Side-chain requirements of a nanobody against a lactococcal MerR-family regulator

A binder for this site on a MerR-family transcriptional regulator from Lactococcus faced a problem of mixed chemistry. Aliphatic and aromatic side chains, which favor burial, lay among charged and polar groups that are costly to strip of water. All structures and binding effects described here came from calculation rather than experiment.

Target sequence: MKELKMPTIQEVSRKFKVSSSSIRFYERKGFLSIPRDKNGNRIFDEESLTRLELVLHYRTAGVSLEDIHEIFKNYMNHQVSVQLLKKTAQDLDNKIAELEKTRVFLADKIIFHEQLAQKEKG

Starting nanobody: QVQLVESGGGLVRTGGSLRLSCAASGSLGFGYELKWYRQAPGLQREWIATIAWDGGIKYASSVEGRFTGSRENEETVYLYLNNLEPEDTAVYYCEVASLLRSRSYWGQGTQVTVSS

This is the structural model for those sequences.
């Protein structure tokens, strides 16, 4: 009754919370090399699923597609990965700093309007 | 979690050979790198070789030409130690680095002793 079944692209899409079109895009761009059965259906073997999950982790972290490509291309040269990931980390730090400035602005604005509201009580 | 067991160490005379193995509790397919290290008493752990999931191999210059790594299957990797010298006496360790988990797993080590 129970059989070994490779997941469909829809099942993979649901599991990783990524659109089927994105999965096909990553395949087209060469990040995934997904085997096909005799009927042309994708066989999402362990390697395919691991590659997809890794791509998605990097994308969520903000790593560019170009940089992911370089990381995969240079997989045994870990200094390449370090260099590229540090670039993304710096970009992330810059965004955090910008958000902190926005948070300060908002806090100041709230205080200003509270002060104006208090003056009108009087 | 990956569990690793090294084996194949022992006592051998200068010029002798040994085959070390590293057996994993699961498949070491894409996203895993297996590395061999050694540590002689009182010294820092020394990197020896890296064997990638697809069979790509790098060696430290200190052992290149004498040691050969190979991947038997997705669970087992070998290190062939040839032309052994007393200076090769050490505990030999394997490490598996998981790219997906961003973690390393280590075996307990296997002792290699080279007598003169």
């Amino acid at each position: 009754m129970k059989e070994l079944k490779m997941p469909t692209i829809q099942e993979v899409s649901r599991k990783f919370k990524v659109s089927s079109s994105s999965i096909r895009f990553y395949e087209r761009k060469g990040f995934l090399s997904i085997p096909r059965d005799k009927n042309g259906n994708r066989i999402f073997d362990e390697e395919s699923l691991t590659r997809l999950e890794l791509v998605l982790h990097y994308r969520t972290a903000g790593v560019s597609l170009e940089d992911i490509h370089e990381i995969f291309k240079n997989y045994m040269n870990h200094q390449v990965s370090v260099q590229l990931l540090k670039k993304t980390a710096q970009d992330l730090d810059n965004k955090i700093a910008e958000l902190e400035k926005t948070r300060v602005f908002l806090a100041d604005k709230i205080i200003f309007h509270e002060q104006l509201a208090q003056k009108e009580k009087g | 979690q990956v569990q690793l067991v090294e084996s194949g160490g022992g006592l051998v005379r200068t010029g002798g050979s040994l085959r070390l193995s590293c057996a994993a509790s699961g498949s070491l397919g894409f996203g895993y790198e297996l590395k061999w290290y050694r540590q002689a008493p009182g010294l820092q752990r020394e990197w020896i070789a890296t064997i990638a999931w697809d069979g790509g191999i790098k060696y430290a210059s200190s052992v290149e030409g004498r040691f050969t790594g190979s991947r038997e299957n997705e669970e087992t990797v070998y290190l062939y130690l040839n032309n052994l010298e007393p200076e090769d006496t050490a505990v030999y360790y394997c490490e598996v680095a998981s790219l997906l988990r961003s973690r390393s797993y280590w075996g307990q080590g296997t002792q290699v002793t080279v007598s003169s």

Numbering ran sequentially along each chain, without an antibody scheme. The site comprised the target's helical residues E47, T50, R51, E53, L54, H57, Y58, I71, F72 and H78, and its loop residues Y75 and M76. Each mutant was built on and compared with the best design so far, termed the template.

(1) With L99W in CDR3, the predicted affinity of the binder rose. Leucine had only grazed target L54, whereas tryptophan packed against target L54, I71, F72, Y75 and H78. The broad indole probably filled a largely hydrophobic space beyond the reach of leucine. This mutant became the template.

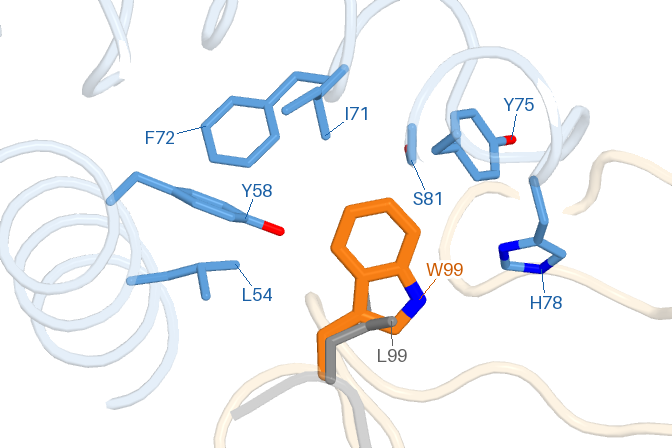
L99W with target L54, Y58, I71, F72, Y75, H78 and S81; in all close-ups, the old side chain is gray, the new one orange and the target's residues blue. Here and below, any dashes link polar atoms that lie close in one sampled model; the discussion ignores those that don't recur across predictions.

(2) K35D/G56K was evaluated for its effect on binding, and the prediction was favorable. In CDR1, position 35 went from brushing target H78 to having no steady contact. In CDR2, position 56 remained at the fringe of target Y75 and M76. These contacts did not explain the gain, and neither edit could be credited alone. Both were carried forward.

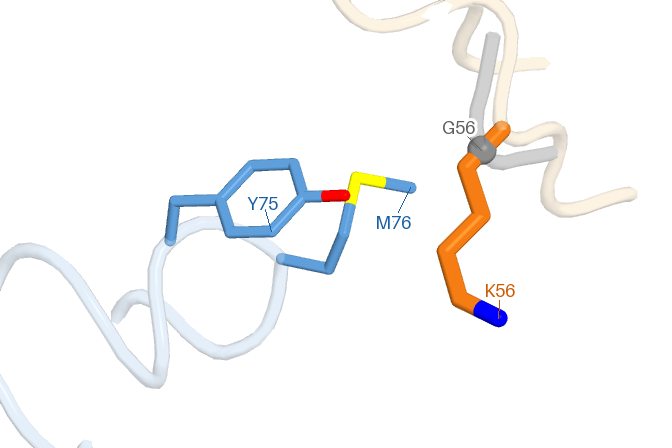
G56K with target Y75 and M76.

(3) The S27F mutant was expected to bind far less avidly than the template. The CDR1 serine had made no steady target contact, yet with phenylalanine no reliable binding arrangement emerged. The bulky ring may have disturbed the loop, although the contacts offered no explanation.

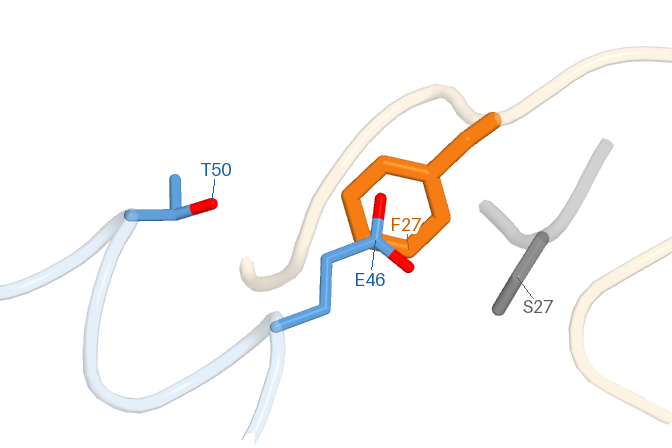
S27F, laid onto the template's pose, with target E46 and T50.

(4) The computed verdict on K58D in CDR2 was much worse. Lysine had donated a hydrogen bond to the backbone of target M76, and the mutant could not be placed confidently. Aspartate, short and negatively charged, was presumably unable to replace that donor.

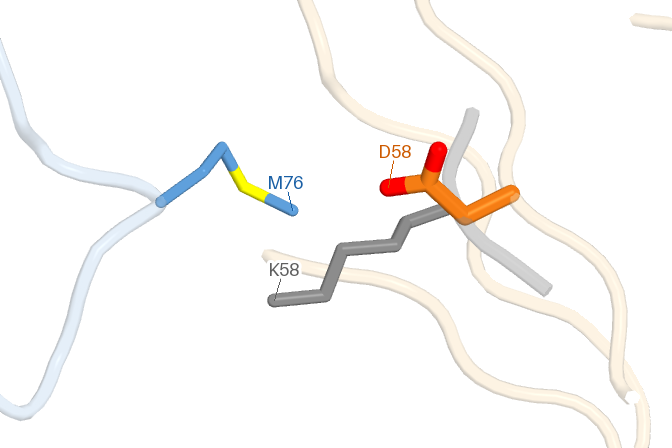
K58D with target M76.

(5) Set against the template, L100Y in CDR3 was modelled as far worse. Leucine had packed against target E53 and L54, while tyrosine lay against T50 and L54. Binder K58 traded its backbone hydrogen bond to target M76 for packing, and binder E74 approached the like-charged target E47. The rigid ring may have shifted the whole binder.

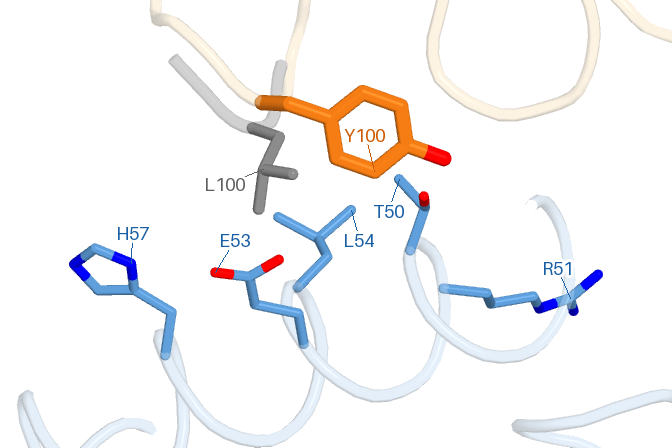
L100Y with target T50, R51, E53, L54 and H57.

(6) The CDR3 variant R101K matched the template in predicted affinity, with little to separate them. Neither side chain held a steady target contact, and the positive charge was conserved. The template kept arginine.

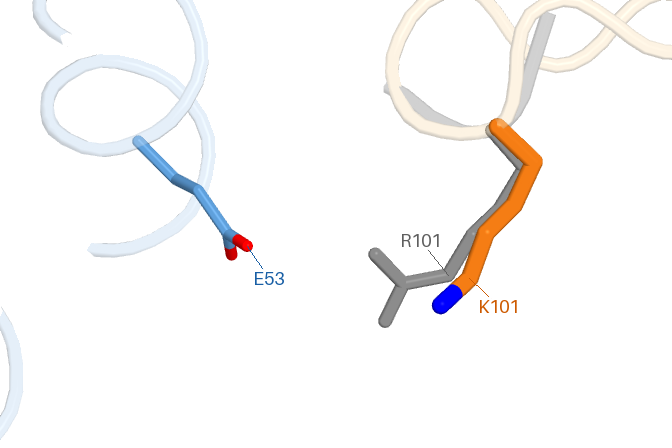
R101K with target E53.

(7) With F30L/D54N, predicted affinity fell sharply. In the template, F30 of CDR1 rested on target E47, R51, L54 and F72, while D54 of CDR2 packed against and hydrogen-bonded to target Y75. The mutant had no dependable pose. Loss of the ring, of the charge or of both could have been responsible.

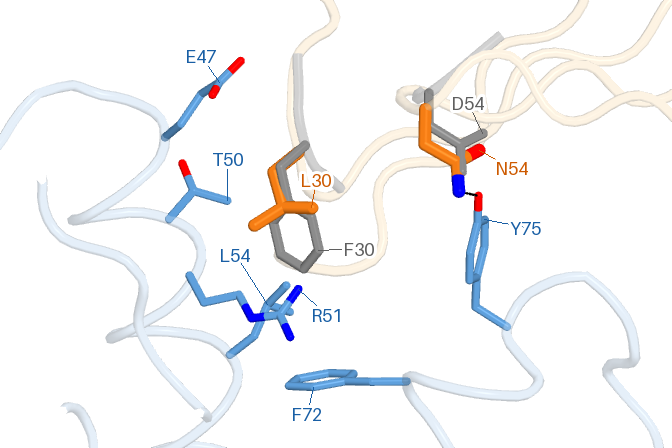
F30L/D54N with target E47, T50, R51, L54, F72 and Y75.

(8) The assessment of F30G/W53F predicted a strongly unfavorable effect on binding. Glycine removed the side chain at position 30, and phenylalanine shrank the CDR2 ring that had leaned on target Y75. No convincing complex was obtained. Reduced packing was a plausible cause, but the two edits could not be separated.

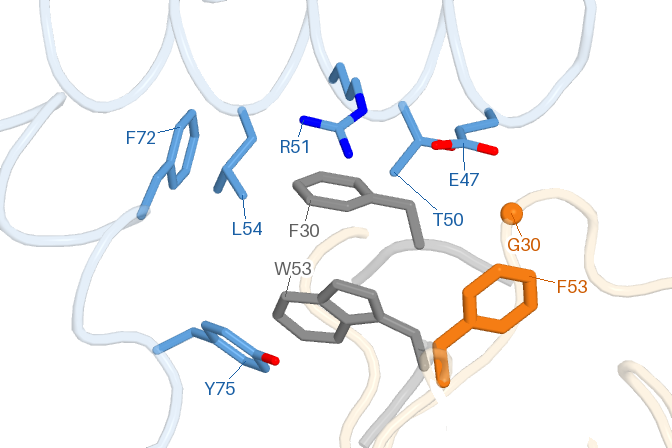
F30G/W53F, laid onto the template's pose, with target E47, T50, R51, L54, F72 and Y75.

(9) The F30W/D54P mutant was predicted to bind much more weakly than the template. Tryptophan kept the contacts of phenylalanine and added target T50, while proline hydrogen-bonded to target Y75 through its own backbone. Binder K58 gained packing on target M76, but binder W53 lost target Y75 and binder W99 lost target H78. Either the larger ring or the replacement of a carboxylate by rigid proline may have unsettled the fit.

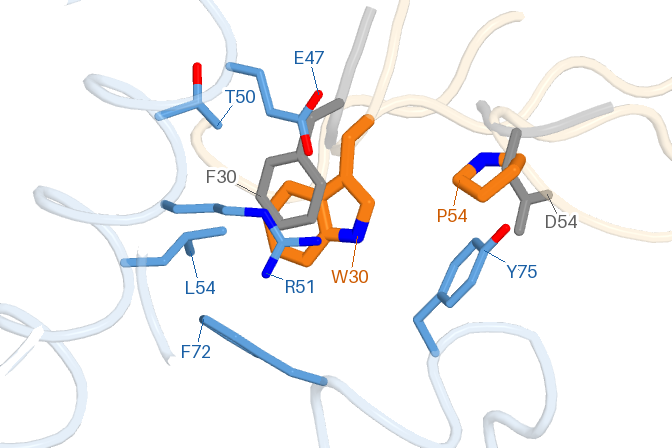
F30W/D54P with target E47, T50, R51, L54, F72 and Y75.

(10) In a word, the prediction for W99L was worse. Restoring leucine gave up the packing on target L54, I71, F72, Y75 and H78, leaving only a light touch on L54. This mirrored the first mutant and supported the inference that the site rewarded a large aromatic surface here.

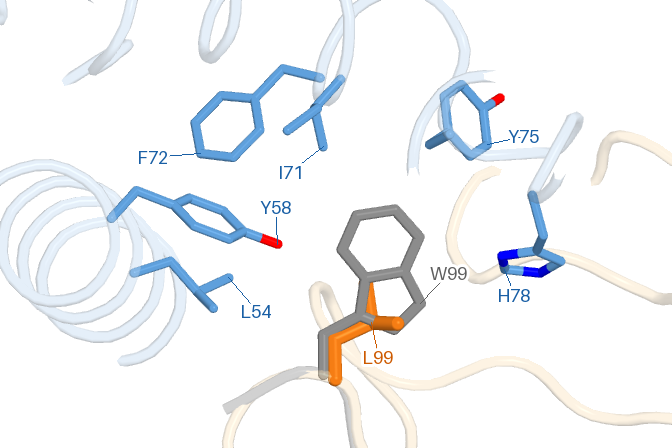
W99L with target L54, Y58, I71, F72, Y75 and H78.

(11) Relative to the template, K58R/L100F was computed to be far worse. Arginine preserved the hydrogen bond to the backbone of target M76 and added packing there. Phenylalanine exchanged target E53 and L54 for T50 alone. The resemblance to L100Y cast suspicion on the ring, although an effect of arginine could not be excluded.

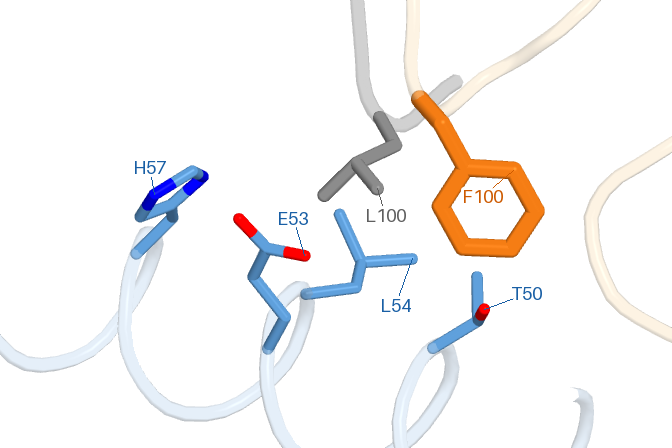
L100F with target T50, E53, L54 and H57.

(12) For the CDR1 variant S27T, modelled affinity was about level with the template's. Like serine, threonine made no steady target contact. Taken with S27F, this suggested that the position accepted a small polar residue but not a bulky ring. Serine was retained.

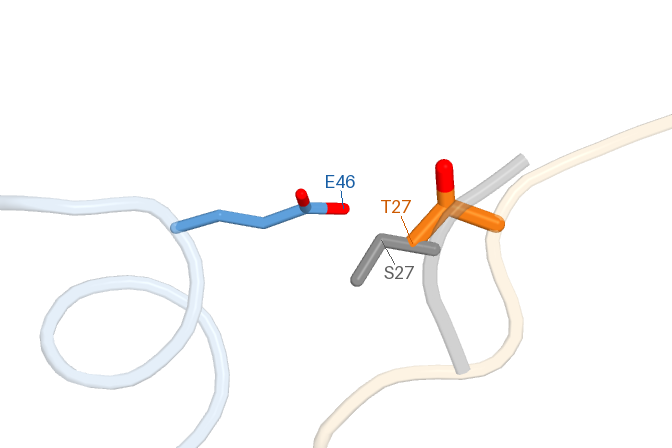
S27T with target E46.

(13) With D54I, the computed affinity dropped steeply. Isoleucine still packed against target Y75, but the hydrogen bond made by aspartate was gone. Packing alone appeared insufficient. Together with the asparagine and proline double mutants, this was consistent with a preference for the carboxylate itself.

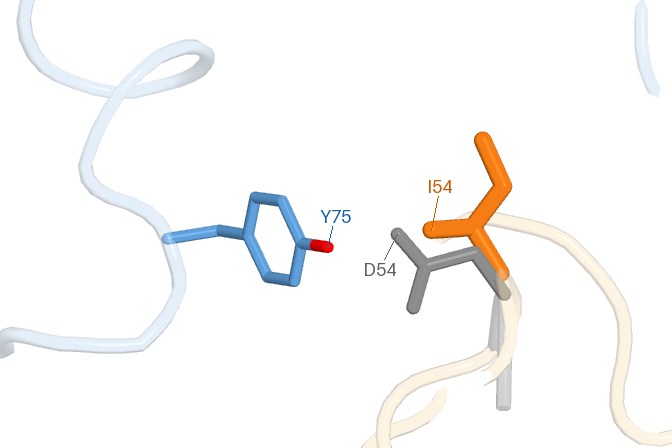
D54I with target Y75.

(14) F30I was judged unfavorable for predicted binding. Isoleucine kept target E47 and R51 and added T50, but lost the hydrophobic L54 and F72. Binder W99 also lost its packing on target L54. The shorter, branched side chain probably could not span the patch as phenylalanine had.

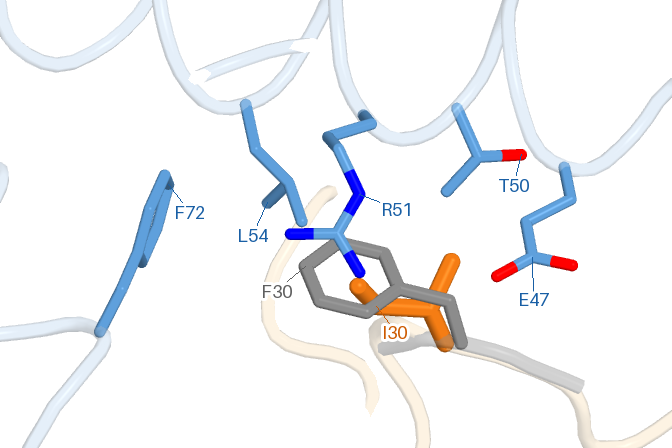
F30I with target E47, T50, R51, L54 and F72.

(15) The E33F mutant, edited in CDR1, was expected to bind more avidly than the template. Glutamate had hydrogen-bonded to target H78, whereas phenylalanine packed against target Y75, M76 and H78. Binder W99 gained a hydrogen bond to target Y58 while losing H78, and binder A52 lost its packing on target Y75. Broader nonpolar contact, without a charge to desolvate, apparently outweighed the losses. The edit joined the template.

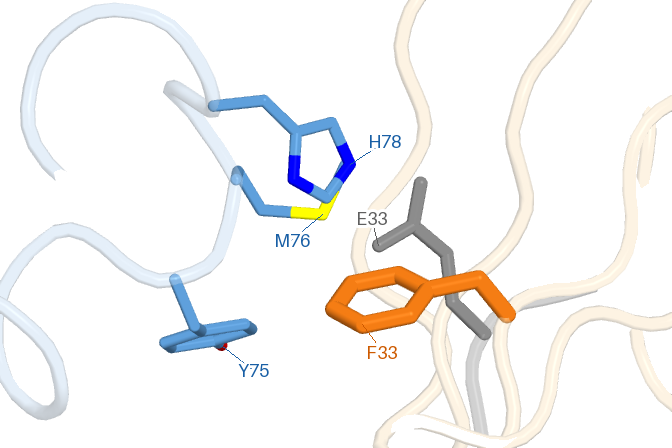
E33F with target Y75, M76 and H78.

(16) The predicted effect of Y32K/I57T was essentially neutral. In CDR1, tyrosine had no steady target contact and lysine only skimmed target E46. In CDR2, both isoleucine and threonine just brushed target M76. Both positions seemed peripheral, and neither edit was kept.

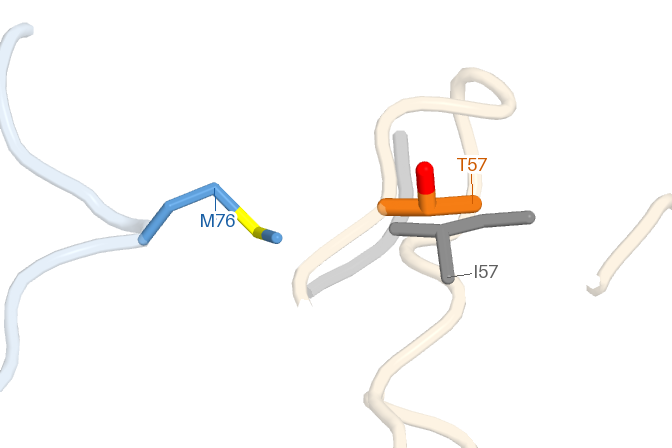
I57T with target M76.

(17) Compared with the template, L100E was modelled as far worse. Leucine had packed against target T50, E53 and L54. Glutamate lost L54 and brought its negative charge close to that of E53, probably adding repulsion to the loss of hydrophobic contact.

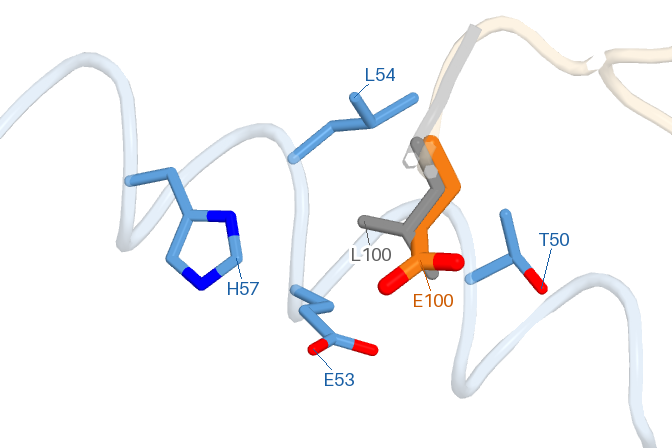
L100E with target T50, E53, L54 and H57.

The best design overall carried E33F/K35D/G56K/L99W. It was predicted to bind far better than the starting nanobody, with a confidently modelled interface. In this complex, binder K56 packed against target M76, and binder R101 formed a salt bridge with target E53.

Final nanobody: QVQLVESGGGLVRTGGSLRLSCAASGSLGFGYFLDWYRQAPGLQREWIATIAWDGKIKYASSVEGRFTGSRENEETVYLYLNNLEPEDTAVYYCEVASWLRSRSYWGQGTQVTVSS

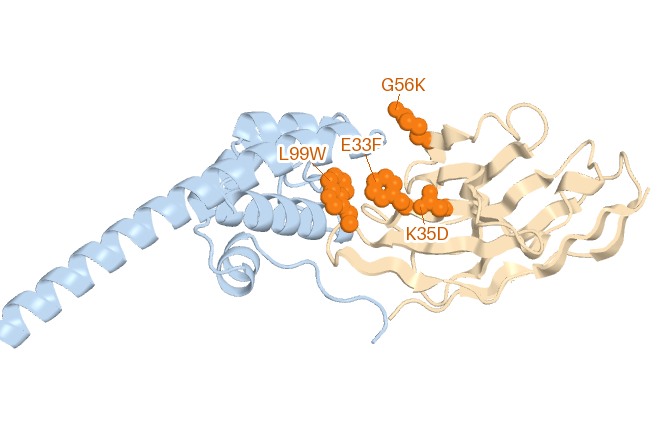
The whole final complex, with the target in pale blue, the binder in pale orange and the side chains that differ from the start as orange spheres.

The predictions favored a binder that covered this site with three aromatic side chains: W99 against target L54, I71, F72 and Y75, F33 against target Y75, M76 and H78, and F30 along the target helix from E47 to L54. They favored aliphatic leucine at binder position 100, aspartate at 54 to hydrogen-bond with target Y75, and lysine at 58 to reach the backbone of target M76. Binder W53 also packed on target Y75 but was never varied alone, and D35 and K56 were supported only as a pair. The changes to avoid, on these predictions, were a bulky ring at binder position 27, a ring at 100, an acid at 58 or 100, and an aliphatic replacement at 30, 54 or 99.